Interviewer: The target is a PIN domain-containing protein from Chloroflexota, possibly just one domain of it. Its sequence is: MLRAFFDSSVLFSAAYSKTGHAHDLVRISAQGDLIIVVSNFVVGEARHNLSDLKVQKLTDLDQILSKASIEIVHVAKEEIIDAAHLIVLKDAPILAAAKAAKVDMLVSLDKKHILGRPELADYIGAAILSPKEAIEHIRGYDKL

The starting binder is a nanobody, numbered sequentially along its chain: EVQLVESGGGLVQAGGSLRLSCVASGIKLNSFANAWYRQPPGNERDWVATILGSLKWYADSVKGRFTVSRDNAKNTLYLQMNSLEPEDTATYYCWDGKNDIWGQGTLVTVSS

Folding the sequences together gives this model.
């Protein structure tokens, strides 16, 4: 079964809207076809951003975390410091977590710092994909 | 019947402490998300705290004062509330994320 690390932007998007590719990945995971890997950092960041909205959006995030196939990864400070050599410090915990979890993909909506940087994919040893690309990758994997 | 029942609310002076309990029946609390919410008089329901496995998150207004915990053997969710302030006055609800079930609520009143 494929394992995908979700950054905070993808968790936020999945909770914010039920009509999008990020939420579609949650549905795939709830069916048992994808393991969503998260860390305390990405969940905490998504909660912080959702807390500026309506309380129902935080409830929606917690439902996602209860219904999907979730794995929690823990990251040491040393791993975060190592990742900070490649990316801005605020995003280093994301790379460190994806690498430590040995996921098949890192899923992100961050076009500025994460998407489109092949050196980051090399570093974590996994594909870095948008939610749409992740769905396409999962569908292509099943066809093989 | 599936239900969540909160208890431990009451009247307390500012600076005091209360421990809320939420006992589940008909379902098992486990490593899925469980949470506490509160509804102050005349206001909308606010998020207070969430527990998922060993991970815990708190609203900024309660961080450092409140602690969420869960005892799976007793099928009970807890909220320890310390250093209570009048702004903490609310009906407190527990919530189970897997089944999307709410308790009936327990009233906490903090007097100055």
């Amino acid at each position: 079964m494929l394992r995908a690390f979700f950054d905070s932007s993808v968790l936020f998007s999945a909770a914010y809207s039920k009509t999008g590719h990020a939420h579609d990945l949650v549905r795939i995971s709830a069916q048992g076809d994808l393991i969503i890997v998260v860390s305390n950092f990405v969940v905490g960041e998504a909660r912080h951003n959702l807390s500026d909205l309506k309380v129902q959006k935080l409830t929606d995030l917690d439902q996602i975390l209860s219904k999907a196939s979730i794995e929690i990864v823990h990251v040491a400070k040393e791993e975060i410091i190592d990742a900070a050599h490649l990316i801005v410090l605020k995003d280093a915990p994301i790379l460190a977590a994806a690498k430590a979890a040995k996921v098949d993909m890192l899923v992100s909506l961050d076009k500025k710092h994460i998407l489109g940087r092949p050196e980051l994919a090399d570093y974590i040893g996994a594909a870095i994909l948008s939610p749409k690309e992740a769905i396409e990758h999962i569908r292509g994997y099943d066809k093989l | 019947e599936v239900q969540l029942v909160e208890s431990g609310g009451g009247l307390v002076q500012a600076g005091g402490s209360l421990r809320l309990s939420c006992v589940a029946s008909g379902i098992k609390l486990n490593s899925f998300a469980n949470a506490w919410y509160r509804q102050p008089p005349g206001n909308e329901r606010d998020w207070v705290a969430t527990i998922l496995g060993s991970l815990k998150w708190y609203a900024d207004s309660v961080k450092g004062r409140f602690t969420v915990s869960r005892d799976n053997a007793k099928n009970t969710l807890y909220l320890q509330m310390n250093s209570l302030e009048p702004e903490d006055t609310a009906t407190y609800y527990c919530w189970d994320g897997k089944n999307d079930i709410w308790g009936q609520g327990t009233l906490v009143t903090v007097s100055s």

Where is the site?

Designer: On a mostly helical face of the target, from N40 to K67, bordered by the strand I70 to I72 and loop residue H74. All structures and binding changes here are computed, and none is confirmed by measurement.

Interviewer: What happens with the binder mutations A33S in CDR1 and D100S in CDR3?

Designer: That candidate is predicted to bind far more weakly. Originally, A33 rests against target D62 and its backbone hydrogen-bonds to target S66, while D100 bonds to target Q63. Now the nanobody sits differently, with S33 bonding to the backbone of target A68 and I70, and S100 grazing target G32 and S69. Neither mutation can be blamed alone, and the starting design remains the baseline.

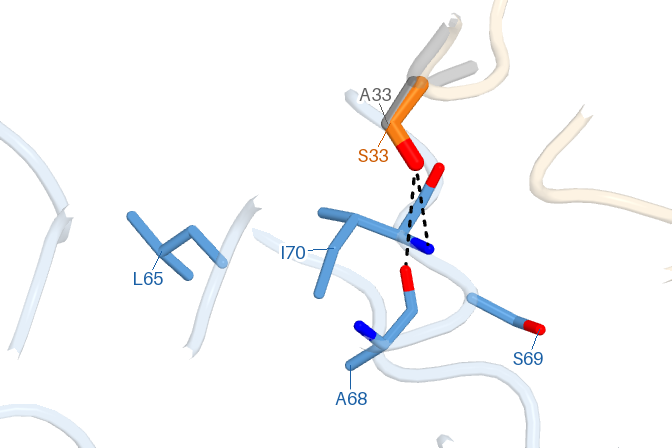
A33S near target L65, A68, S69 and I70, with the old binder laid onto the new pose, the old side chain gray, the new one orange and target residues blue. Here and below, any dashes link polar atoms that lie close in one sampled model; some don't hold up in repeat predictions, and the text doesn't count them.

Interviewer: And F32S, in CDR1?

Designer: It ranks higher and becomes the baseline. The phenylalanine lies against target S66, whereas serine hydrogen-bonds to it. A small polar partner probably suits that hydroxyl better than an aromatic ring does.

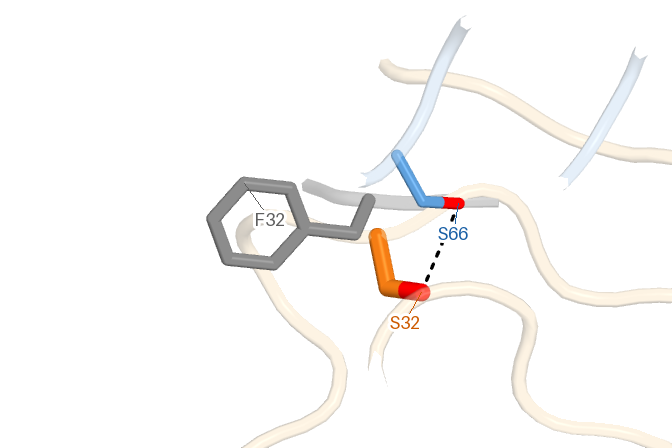
F32S beside target S66.

Interviewer: What about G97P with D100Q, both in CDR3?

Designer: Predicted binding is much worse, so both are dropped. Glycine only skims the helix, while proline presses against target D62, Q63 and S66. Position 100 meets target Q63 either way. Binder A33 and T50 lose their packing against target D62, and binder Y37 rearranges its hydrogen bonds. Proline's rigid ring may distort the fit, though its effect isn't isolated.

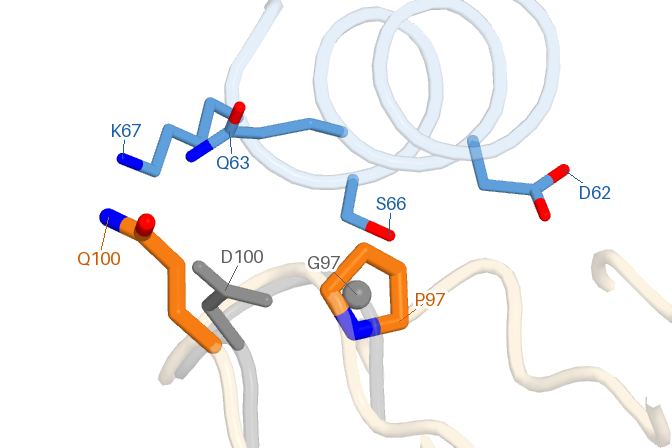
G97P and D100Q with target D62, Q63, S66 and K67.

Interviewer: How does G97A with K98F fare, in the same loop?

Designer: This candidate is predicted to bind more tightly, and both mutations join the baseline. Glancing contacts become substantial: A97 nestles against target D62 and Q63, its backbone bonding to the latter, and F98 covers target S66 and K67. Binder Y37 trades its hydrogen bond to target T59 for packing, joined by binder W102. The added nonpolar contact plausibly outweighs losses elsewhere, but the credit belongs to the pair.

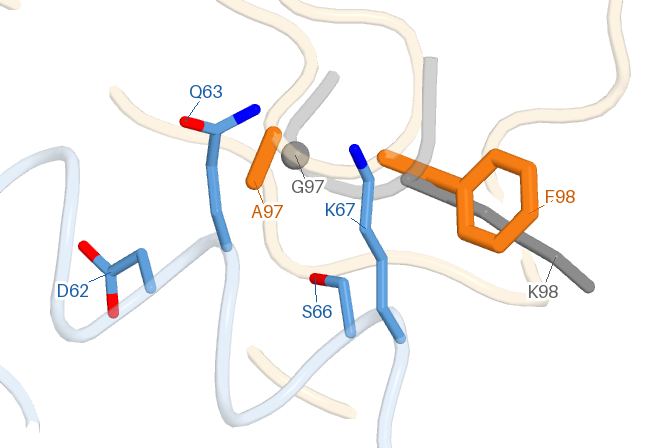
G97A and K98F with target D62, Q63, S66 and K67.

Interviewer: What does T50W do in CDR2?

Designer: It ranks far lower, so threonine stays. T50 hydrogen-bonds to target R47 and D62. Tryptophan reaches target V43 and L65 and still bonds to D62, but no longer to R47. Meanwhile, binder W57 shifts away from target V43 and R47. The bulky ring seems to gain its contacts by displacing a useful neighbour.

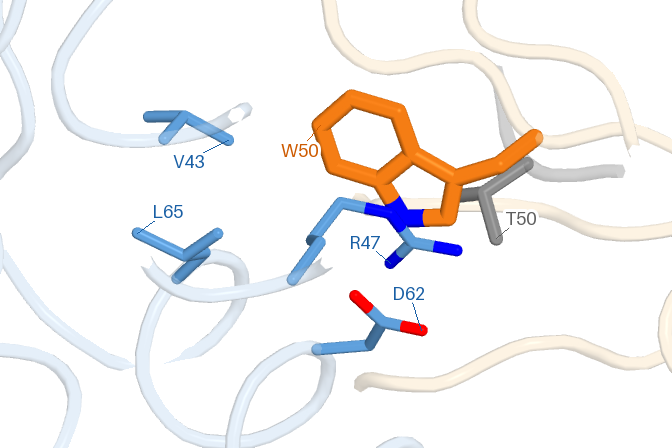
T50W with target V43, R47, D62 and L65.

Interviewer: And L55M in CDR2 with F98L in CDR3?

Designer: The ranking is about the same, and the baseline stands. Methionine lies against target N40 and I72 as leucine does, and L98 keeps the ring's contacts with target S66 and K67. Binder W57 gains contact with target N40, without evident benefit. Both positions appear to accept another sizeable hydrophobic side chain.

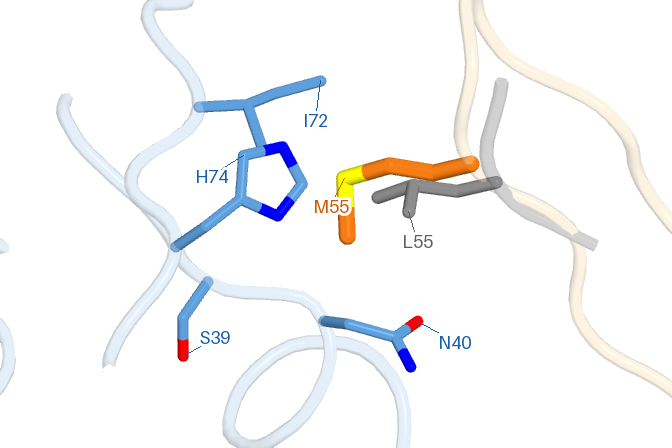
L55M with target S39, N40, I72 and H74.

Interviewer: What comes of G53R, in CDR2?

Designer: It is predicted to bind better and is carried forward. Glycine has no lasting contact, but arginine reaches the target strand, hydrogen-bonding to the I70 backbone and lying along I72. Binder W57 also gains a bond to the backbone of target N40. Arginine likely fits because it combines a long aliphatic stem with a tip that donates hydrogen bonds.

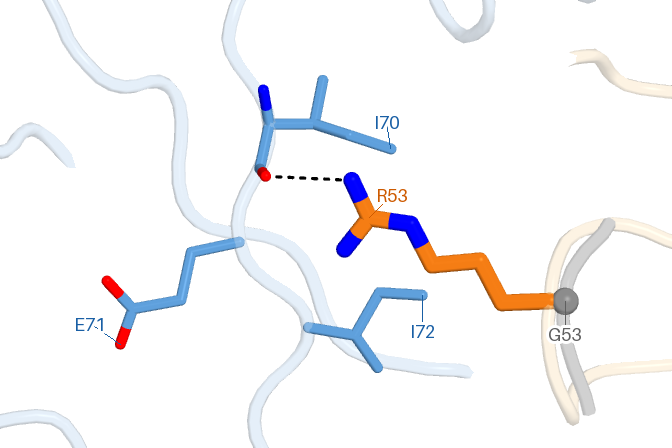
G53R with target I70, E71 and I72.

Interviewer: And next door, S54G?

Designer: Predicted binding hardly changes, so serine stays. It only brushes target H74, and glycine makes no stable contact, so there is apparently little to lose.

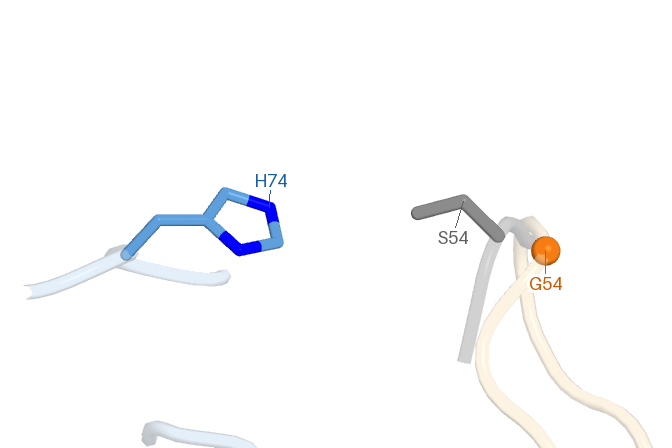
S54G near target H74.

Interviewer: What about K56T, also in CDR2?

Designer: It ranks about level with the baseline and isn't kept. Lysine and threonine each just graze target N40, suggesting that neither length nor positive charge matters much here.

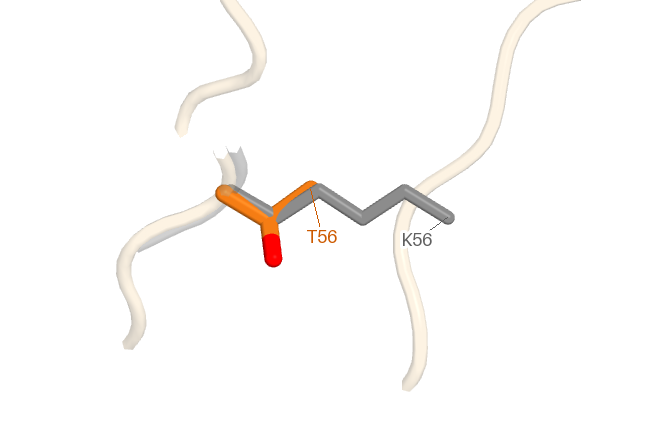
K56T, with no target residue close enough to be drawn.

Interviewer: Back in CDR3, what does D100N do?

Designer: It is predicted to bind about as well, and aspartate remains. The acid and the amide both lean on target Q63, so that contact doesn't seem to need a negative charge.

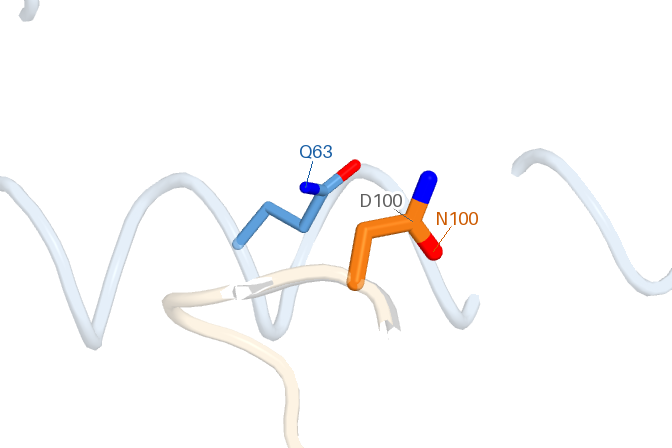
D100N beside target Q63.

Interviewer: Suppose K56T comes with W57F in CDR2?

Designer: The candidate ranks much the same, leaving the baseline in place. T56 still skims target N40. Phenylalanine, lacking tryptophan's ring NH, loses the hydrogen bonds to N40, but keeps contact with target V43 and R47 and adds G44. Binder W102 leaves target T59. Aromatic packing may matter more at position 57 than hydrogen bonding.

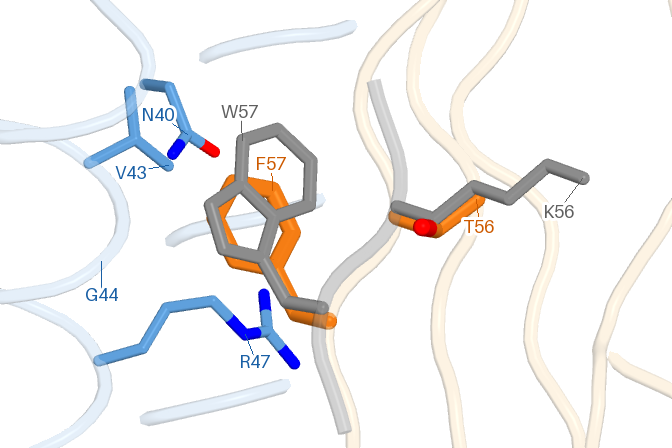
W57F and K56T with target N40, V43, G44 and R47.

Interviewer: How does A33S fare by itself in CDR1?

Designer: Modelled binding is essentially unchanged, and alanine stays. Serine preserves the contacts with target D62 and S66 and adds a hydrogen bond to D62, while binder T50 loses its own, perhaps an even trade. This casts suspicion on D100S, or the combination, in the earlier pair, although the baseline has since changed.

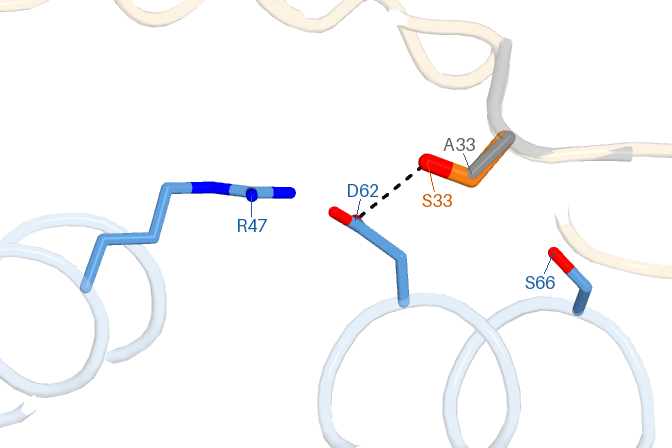
A33S with target R47, D62 and S66.

Interviewer: And D100H, in CDR3?

Designer: It ranks roughly alongside the baseline and isn't adopted. Histidine rests on target Q63 just as aspartate and asparagine do, so its ring apparently adds nothing.

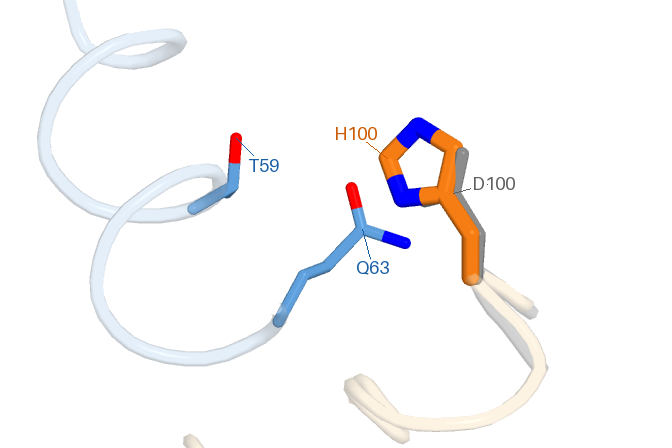
D100H with target T59 and Q63.

Interviewer: What happens with T50G, in CDR2?

Designer: The candidate is predicted to bind more weakly and is set aside. Removing the side chain forfeits the hydrogen bonds to target R47 and D62, and binder W57 loses its bond to the target N40 backbone. With tryptophan also ranking lower, this spot seems to favor a compact polar residue between the charges.

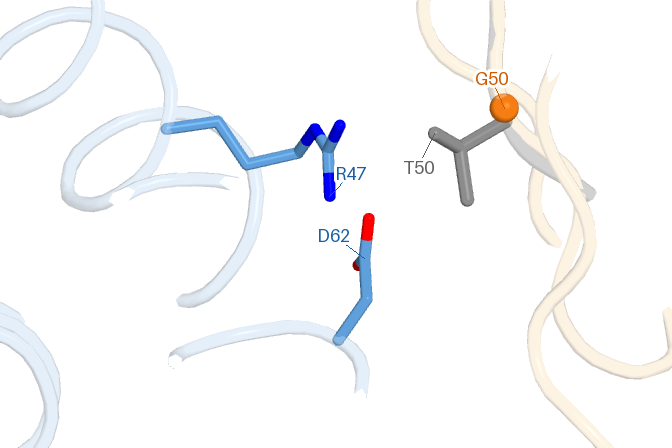
T50G with target R47 and D62.

Interviewer: And A97L, in CDR3?

Designer: It ranks far lower, so alanine is retained. Alanine fits closely against target D62 and Q63, while the leucine candidate cannot be placed reliably on the target. Crowding is plausible, but there are no dependable new contacts to explain the result.

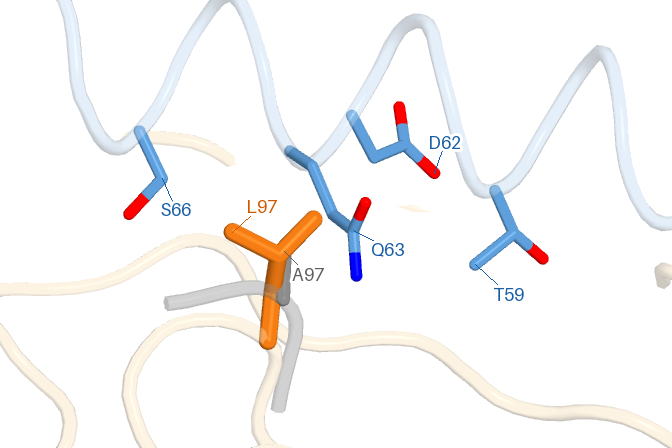
A97L with target T59, D62, Q63 and S66.

Interviewer: Which design comes out best overall?

Designer: The one carrying F32S, G53R, G97A and K98F. It is predicted to bind far better than the start, with a confidently modelled interface. Its sequence is: EVQLVESGGGLVQAGGSLRLSCVASGIKLNSSANAWYRQPPGNERDWVATILRSLKWYADSVKGRFTVSRDNAKNTLYLQMNSLEPEDTATYYCWDAFNDIWGQGTLVTVSS

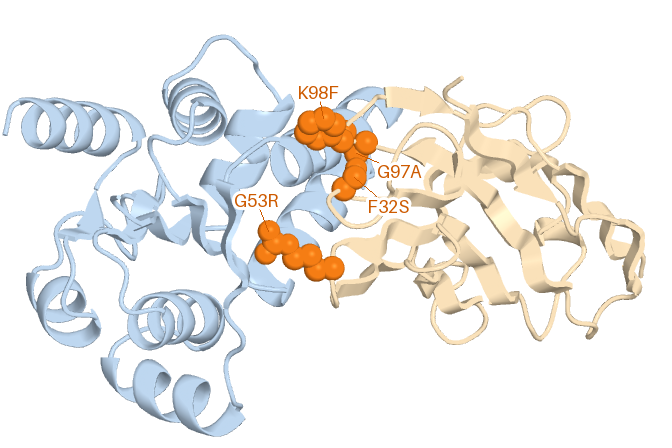
The whole final complex, with the target pale blue, the binder pale orange and side chains that differ from the start as orange spheres.

Interviewer: So what does this target want from a binder?

Designer: The predictions favor small side chains in the middle of the interface: serine at binder position 32 bonding to target S66, threonine at 50 bridging target R47 and D62, and alanine at 97 against target D62 and Q63. Binder position 33 accepts alanine or serine.

Around those, they favor arginine at 53 reaching the target strand, an aromatic ring at 57 over target V43 and R47, and sizeable hydrophobic residues at 55 and 98. Binder Y37, W47, L52, W95 and W102 also cover the helices, though alternatives there are untested. Binder positions 54, 56 and 100 tolerate the single mutations tried.

The predictions argue against removing or greatly enlarging the side chain at binder position 50, and against leucine, and possibly proline, at 97.